Swapping side chains on a nanobody against a DUF1893 protein

The target is a DUF1893 domain-containing protein from a Bacillota bacterium: MTQVNDLELAKTELLTGDYALVIVKDGEVLFASKENSIGPIYQAVRQFGKTLEGASAADKVVGKAAALFCKTVGIKAVFARLISETAVEILTAAGIELEFDKSCPYILNRTRDGMCPIERLALDVDDGMALLEKVGRFLGDIR

The starting nanobody, numbered sequentially along its chain: EVQLVESGGGVVQPGGSLRLSCVASRIGYGIEVMAWYRQTPGNQRDWLATIFSSGTTYYADSVKGRFTVSRDNAKNTVYLQMNSLRPEDTALYYCRDFQYPYWGQGTLVTVSS

Predicted structure:
């Protein structure tokens, strides 16, 4: 029996296809996006919900919000090119398998003169469902 | 190729202490983030503590206050100081570098009365 490693497939697709997010389950790509920021993981969670349980995700940048979303829907493994220290704690405490290229104290905004707006939005939120709602409003997806 | 070598395990009485070491085998390799895990037979590895090159640390609730992770960058070594040991701390202990995600042989800690 040939065993496909979903995390390695997601990581390979991310890097070779220049994607920002790739989600793989049972050897098949469920979602892939080249869009930066929180939008891709937010939309994947909205579109697939609990179908993501047991999936593996490769992501260009993982901050607190993305980590909480992964925990909430039951992602089992994550690869990140860049990950925040808080995201590392969240994923490891949740028992999610983790690999990454580089870590940082927190995710910076585009101009690199402060914290990413989504990192800031997530500072005082530890519940993934509550954060999903806040991010949805921030993105103009709900209400 | 980078290998992480765990050492310092042994047999202690309940209430005792041990210090574990994790050394990177490759000269010049700088450990950015290191975590400690432990495993009992038939179970998945449990996360215990993480230390970043920044000095930031995180601990699992089960070991908070009893275990301390630290690092000596000059020796390329990460330590796990384990105090107030209990029989349920008996396990094989591993260190993990998330940038080179492999598992070594671990170091055995046995806490018995």
């Amino acid at each position: 029996m040939t065993q496909v490693n979903d995390l390695e497939l997601a990581k390979t697709e991310l890097l070779t296809g220049d994607y920002a997010l790739v989600i793989v389950k049972d050897g098949e790509v469920l979602f892939a996006s080249k869009e930066n920021s929180i939008g891709p993981i937010y939309q994947a969670v909205r579109q697939f919900g609990k179908t993501l349980e047991g999936a593996s995700a490769a992501d260009k940048v993982v901050g607190k919000a993305a980590a909480l979303f992964c925990k909430t829907v039951g992602i089992k493994a994550v690869f990140a090119r860049l990950i925040s220290e808080t995201a590392v704690e969240i994923l490891t405490a949740a028992g999610i398998e983790l690999e990454f290229d580089k870590s940082c104290p927190y995710i910076l905004n585009r101009t690199r003169d402060g914290m990413c707006p989504i990192e800031r939005l997530a500072l005082d939120v530890d519940d993934g469902m509550a954060l999903l709602e806040k991010v949805g409003r921030f993105l103009g997806d709900i209400r | 190729e980078v290998q992480l070598v765990e050492s310092g395990g042994g047999v202690v009485q309940p209430g005792g202490s041990l210090r574990l070491s994790c050394v990177a085998s490759r000269i010049g390799y700088g450990i950015e983030v290191m975590a400690w895990y432990r495993q009992t037979p038939g179970n998945q590895r449990d996360w215990l503590a993480t230390i970043f090159s920044s000095g930031t640390t995180y601990y699992a609730d089960s070991v908070k206050g009893r275990f301390t992770v630290s690092r000596d960058n000059a020796k390329n070594t990460v330590y796990l100081q384990m105090n107030s040991l209990r029989p349920e701390d008996t396990a094989l202990y591993y260190c993990r570098d998330f940038q080179y995600p492999y598992w070594g042989q671990g170091t055995l800690v046995t806490v018995s009365s």

Every structure and binding outcome here is a computer prediction, and none has been measured in the lab.

Q: What does Pro101→Tyr do in the nanobody's CDR3 loop?

A: It is predicted to be severely damaging. Proline rests against the target's Glu99, whereas with tyrosine the nanobody finds no reliable binding position. The swap may crowd this spot or loosen the loop, and we keep the starting design.

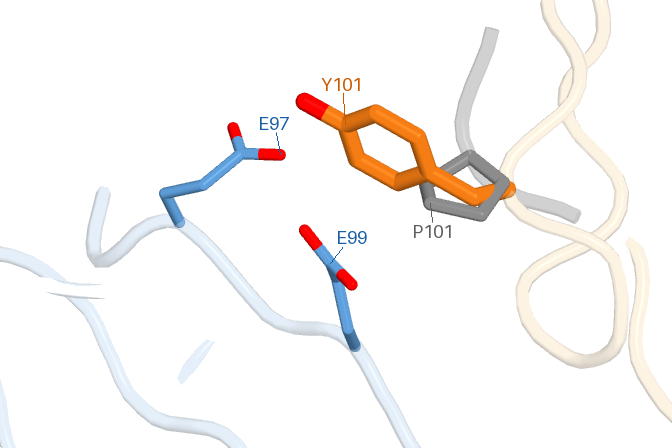
Pro101→Tyr near target Glu97 and Glu99, with the old side chain gray, the new one orange and target residues blue. The close-ups each come from a single predicted structure, whose polar contacts are dashed; the text goes by what most predictions agree on, which may be fewer bonds.

Q: How does Thr50→Trp fare in CDR2?

A: Badly, with heavy damage predicted. Threonine only grazes the target's Val88 and Thr92, and tryptophan leaves the complex without a dependable arrangement. There is probably too little room for its double ring.

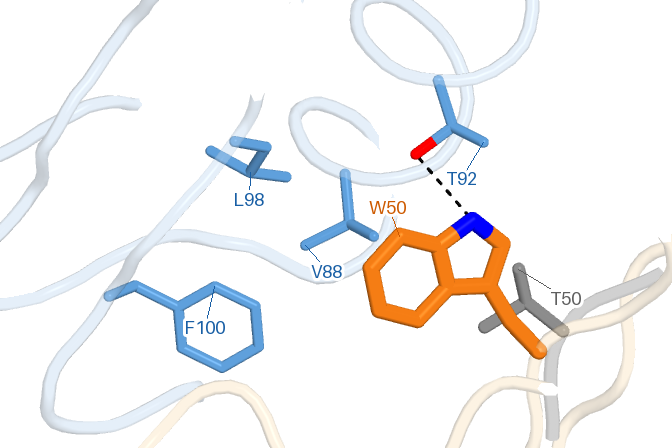
Thr50→Trp with target Val88, Thr92, Leu98 and Phe100.

Q: What about Phe98→Leu + Gln99→Arg in CDR3?

A: The pair is predicted to be damaging. The nanobody's Phe98 lies against the target's Thr92, Leu98 and Phe100, and their backbones hydrogen-bond at Phe100. Leucine keeps only the Phe100 packing. Arginine also meets Phe100 but loses glutamine's packing and backbone hydrogen bond at target Asp101. Either swap could be responsible.

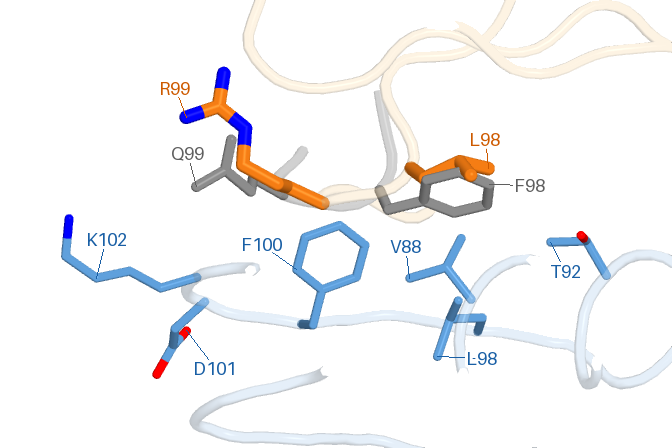
Phe98→Leu + Gln99→Arg with target Thr92, Leu98, Phe100 and Asp101.

Q: And Gln99→Lys alone?

A: This swap is predicted to be advantageous and joins the best design so far. The contacts don't explain why. Lysine only brushes target Phe100 and Asp101, which glutamine held more closely, and the nanobody's Glu32 loses a hydrogen bond to target Ser103. A positive charge may simply suit this acidic neighborhood.

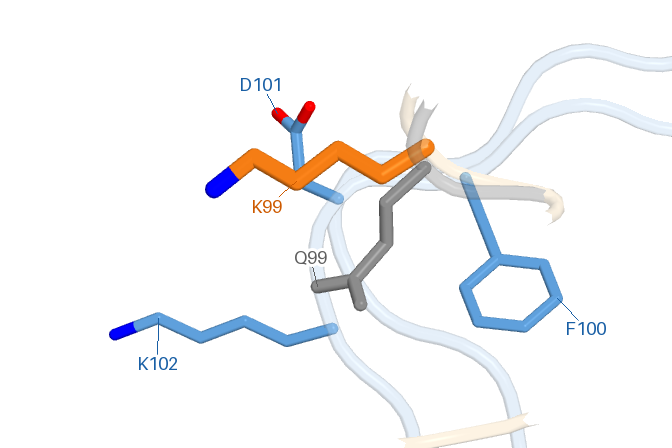
Gln99→Lys with target Phe100, Asp101 and Lys102.

Q: What happens with Pro101→Gly?

A: The prediction is severe damage. Proline's contact with target Glu99 disappears, and glycine makes no lasting replacement. Since both a larger and a smaller residue do poorly, proline's compact, backbone-stiffening ring may be what counts.

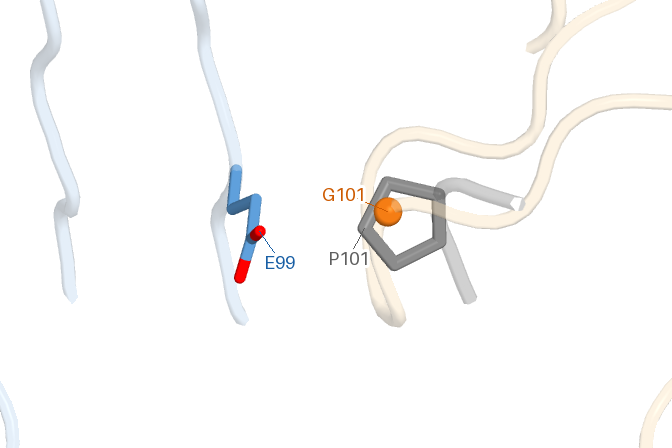
Pro101→Gly beside target Glu99.

Q: What if the variant is Tyr58→Arg + Pro101→Gly?

A: Together they are predicted to be tolerated, with no net gain, so neither is kept. In CDR2, tyrosine lies against the target's Glu85 and Glu89, while arginine concentrates on Glu89 and forms a salt bridge. Glycine only skims target Glu99. Given glycine's cost alone, arginine appears to compensate.

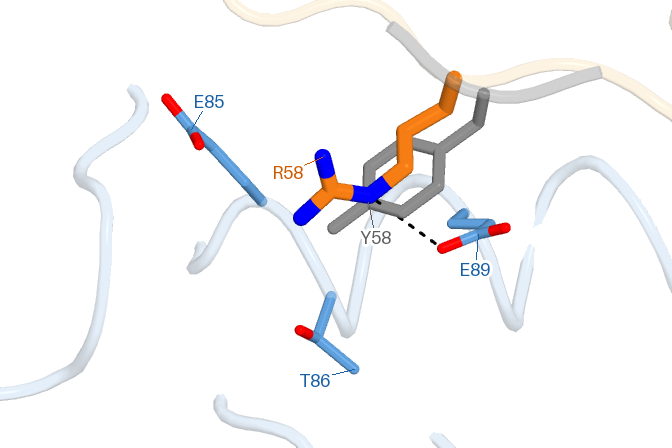
Tyr58→Arg with target Glu85, Thr86 and Glu89.

Q: How about Phe52→Trp + Arg96→Glu?

A: This variant is predicted to be very damaging. Beforehand, Phe52 in CDR2 covers the target's Glu85, Val88 and Ser103, and Arg96 in CDR3 lightly meets target Glu97 and Leu98. Afterward, no trustworthy complex emerges. Tryptophan's bulk or repulsion between glutamates could be the cause, but the two can't be separated here.

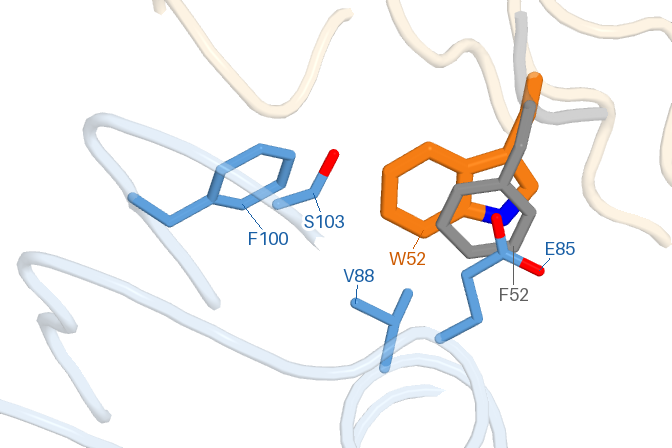
Phe52→Trp with target Glu85, Val88, Phe100 and Ser103.

Q: What does an added hydroxyl do, as in Phe52→Tyr?

A: It is predicted to be tolerated, without improving anything, so phenylalanine stays. Tyrosine holds on to target Glu85 but lets go of Val88 and Ser103. The nanobody's Ser54 and Thr56 lose their hydrogen bonds to Glu85, while its Tyr58 gains one, perhaps offsetting the loss.

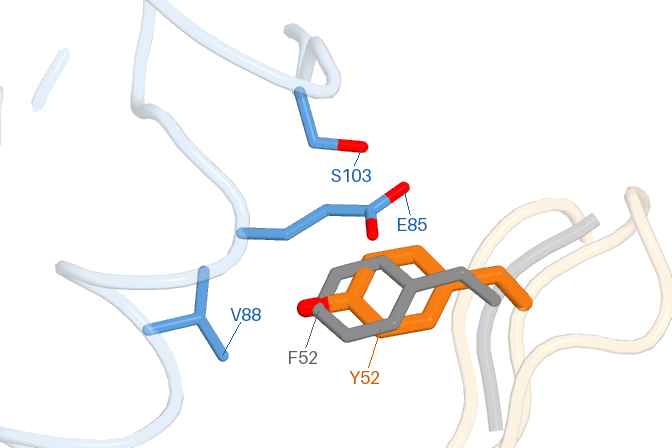
Phe52→Tyr with target Glu85, Val88 and Ser103.

Q: What does Phe98→Leu do by itself?

A: Severe damage is predicted. Leucine still meets target Phe100 but loses the backbone hydrogen bond there, along with the packing against target Thr92 and Leu98. The nanobody's Glu32 gains hydrogen bonds to target Ser103, and its Lys99 settles against Phe100, yet these apparently cannot replace the broad aromatic ring.

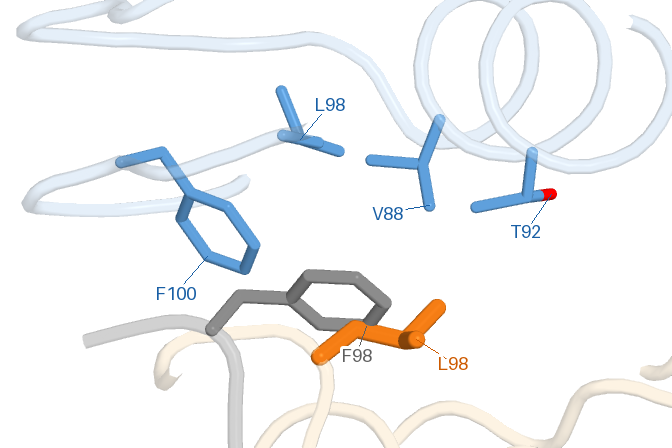
Phe98→Leu with target Val88, Thr92, Leu98 and Phe100.

Q: And a different ring, with Phe98→His?

A: This too is predicted to be severely damaging. Histidine preserves the packing and backbone hydrogen bond at target Phe100, and adds a bond to the backbone of target Leu98. However, it no longer nestles against Thr92 or Leu98. The patch seems to value a large nonpolar surface over an extra hydrogen bond.

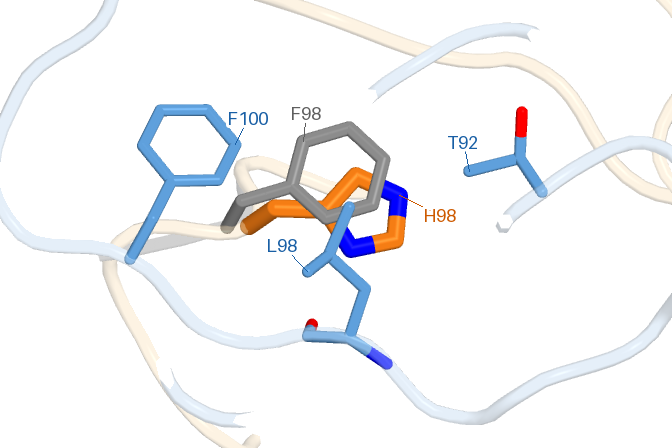
Phe98→His with target Thr92, Leu98 and Phe100.

Q: What happens when Tyr58→Arg is the only swap?

A: It is predicted to be advantageous, and the best design so far now carries Arg58 and Lys99. Arginine gives up tyrosine's contact with target Glu85 but lies along Glu89 and forms a salt bridge with it. Pairing opposite charges on this acidic helix is the likely benefit.

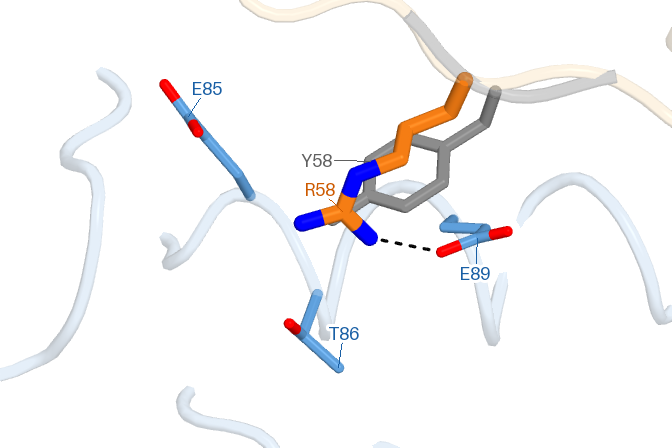
Tyr58→Arg with target Glu85, Thr86 and Glu89.

Q: What about Phe52→Glu?

A: The swap is predicted to be highly damaging. Phenylalanine's contacts with target Glu85, Val88 and Ser103 give way to an uncertain complex. Glutamate would bring a negative charge beside Glu85 and offer Val88 little nonpolar surface, which may explain the result.

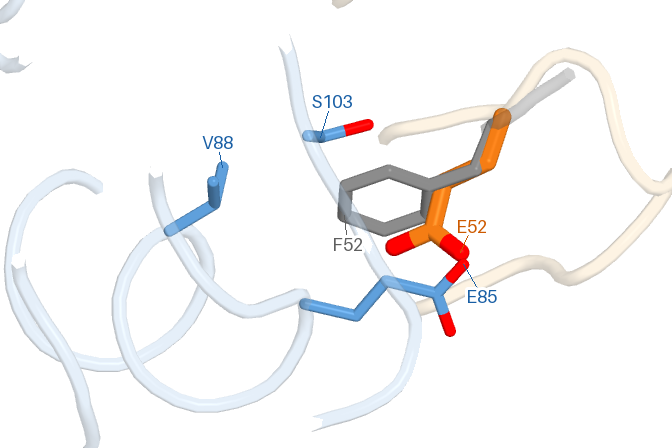
Phe52→Glu, laid onto the earlier design's pose, with target Glu85, Val88 and Ser103.

Q: How does Phe52→Tyr fare alongside Arg58?

A: This time it is predicted to be severely damaging. Tyrosine contacts target Glu85 and Val88 and hydrogen-bonds to Glu85's backbone, but loses Ser103. Once again, the nanobody's Ser54 and Thr56 stop bonding to Glu85. Tyr58 is no longer there to step in, which may be why the same swap now costs so much.

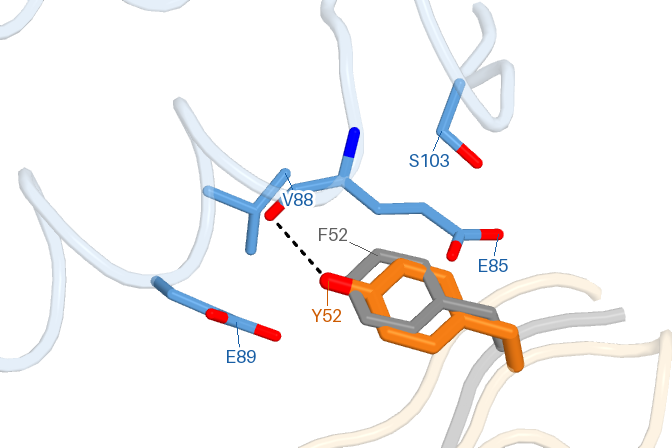
Phe52→Tyr with target Glu85, Val88, Glu89 and Ser103.

Q: And Phe52→Leu?

A: Heavy damage is the prediction. Where phenylalanine spans target Glu85, Val88 and Ser103, leucine yields no convincing binding arrangement. Being nonpolar seems insufficient here, and the ring's flat shape and reach probably matter too.

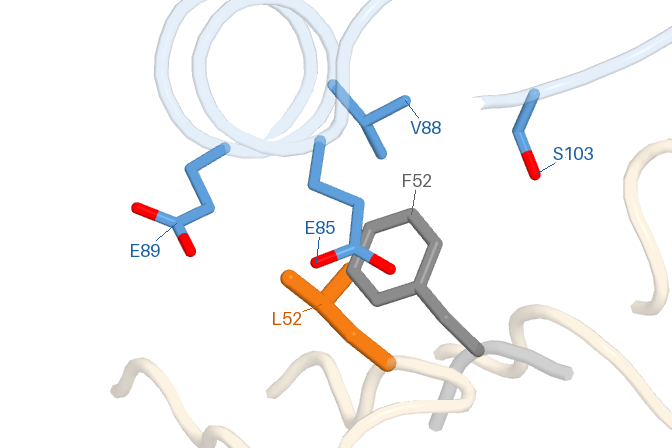
Phe52→Leu with target Glu85, Val88, Glu89 and Ser103.

Q: What comes of Ser53→Glu + Thr56→Ser in CDR2?

A: The pair is predicted to be advantageous, so both enter the best design so far. Position 53 makes no consistent target contact before or after. Ser56 keeps threonine's hydrogen bond to target Glu85 while shedding its packing there. These contacts don't account for the gain, and neither swap can be credited alone.

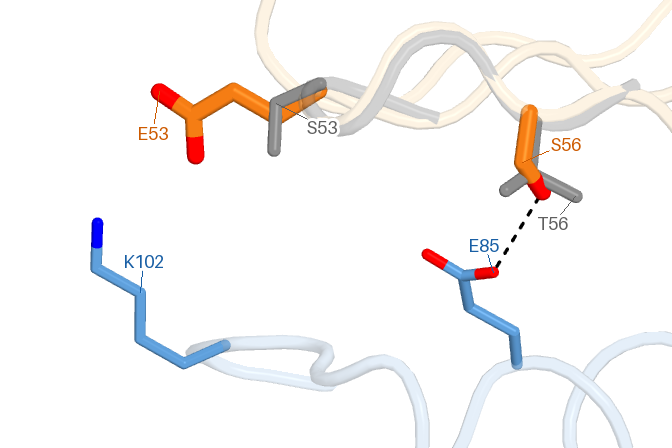
Ser53→Glu + Thr56→Ser with target Glu85 and Lys102.

Q: How does Phe98→Leu behave in this updated design?

A: It is predicted to be damaging, though less so than when last tried alone. Leucine reaches target Thr92 and Phe100 but misses target Leu98 and the backbone bond to Phe100. The nanobody's Lys99 gains contact with target Phe100 and a bond to Asp101's backbone, while its Phe52 and Pro101 slip away from target Ser103 and Glu99, respectively. Phe98 stays.

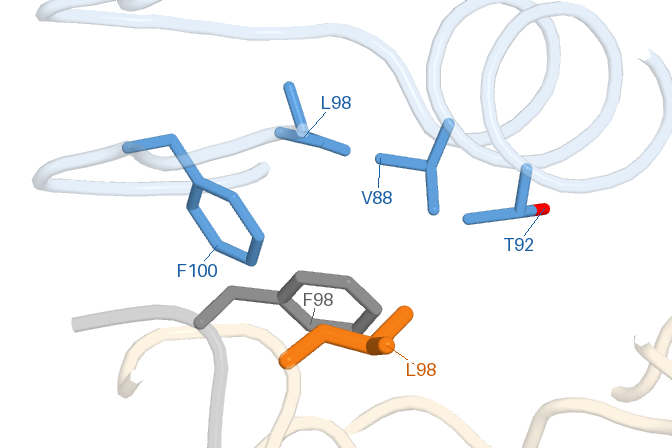
Phe98→Leu with target Val88, Thr92, Leu98 and Phe100.

Q: What about Glu32→Gln + Arg58→Gln?

A: These swaps are predicted to be tolerated, changing little, and are not kept. Position 32 in CDR1 only grazes target Asp101 either way. Gln58 stays against target Glu89 but trades the salt bridge for a hydrogen bond to Glu85's backbone, while the nanobody's Ser54 loses its bond to Glu85. The salt bridge thus looks dispensable in this combination.

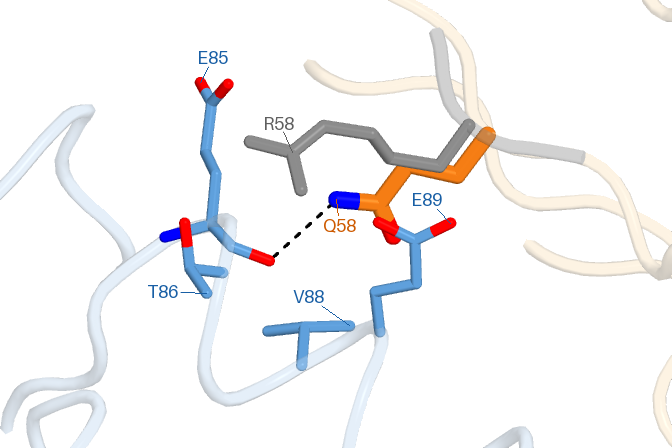
Arg58→Gln with target Glu85, Thr86, Val88 and Glu89.

Q: What does Lys99→Arg do?

A: It is predicted to be tolerated, with no advantage, so lysine remains. Lysine rests against target Asp101, whereas arginine only brushes Asp101 and Phe100, and the nanobody's Pro101 loses contact with target Glu99. Their shared positive charge may matter more than the exact fit.

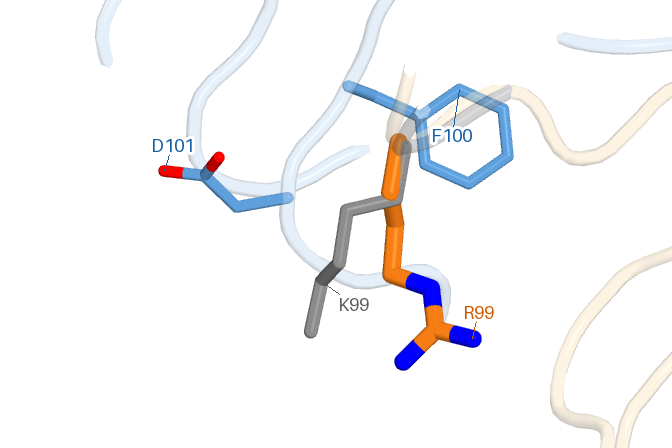
Lys99→Arg with target Phe100 and Asp101.

The best design overall carries Ser53→Glu + Thr56→Ser + Tyr58→Arg + Gln99→Lys. It is predicted to be far better than the start, with a confidently modelled interface.

Its sequence is: EVQLVESGGGVVQPGGSLRLSCVASRIGYGIEVMAWYRQTPGNQRDWLATIFESGSTRYADSVKGRFTVSRDNAKNTVYLQMNSLRPEDTALYYCRDFKYPYWGQGTLVTVSS

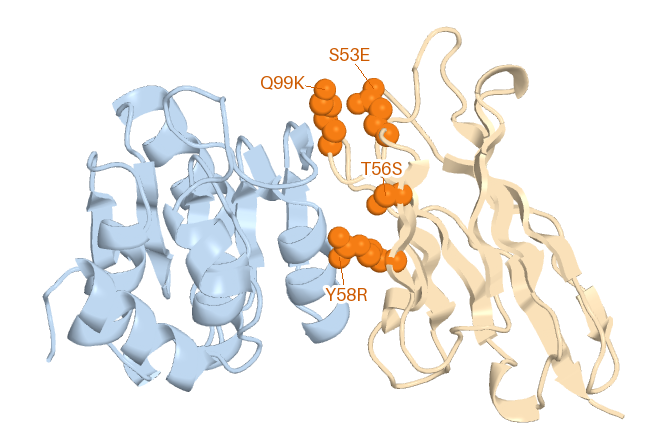
The final complex, with the target pale blue, the nanobody pale orange and side chains that differ from the start as orange spheres.

So what does this target want? The predictions favor two phenylalanines on the nanobody. Phe98 covers target Thr92, Leu98 and Phe100 and pairs with the strand's backbone, while Phe52 spans target Glu85, Val88 and Ser103. Around them, the nanobody's Val33 meets target Phe100, its framework Trp47 meets Thr92 and Ala93, and its Arg96 bonds to the backbone of Leu98, though none of these was varied alone.

Along the acidic helix, the predictions favor small hydroxyl side chains at nanobody positions 54 and 56 to bond with Glu85, and arginine at 58 to pair with Glu89. In CDR3, they favor lysine or arginine at 99 and proline at 101. They argue against tryptophan at 50, tyrosine or glycine at 101, and smaller or more polar replacements for either phenylalanine. Even tyrosine at 52 is tolerated only in the design that still has Tyr58, so a swap needs judging alongside its neighbors.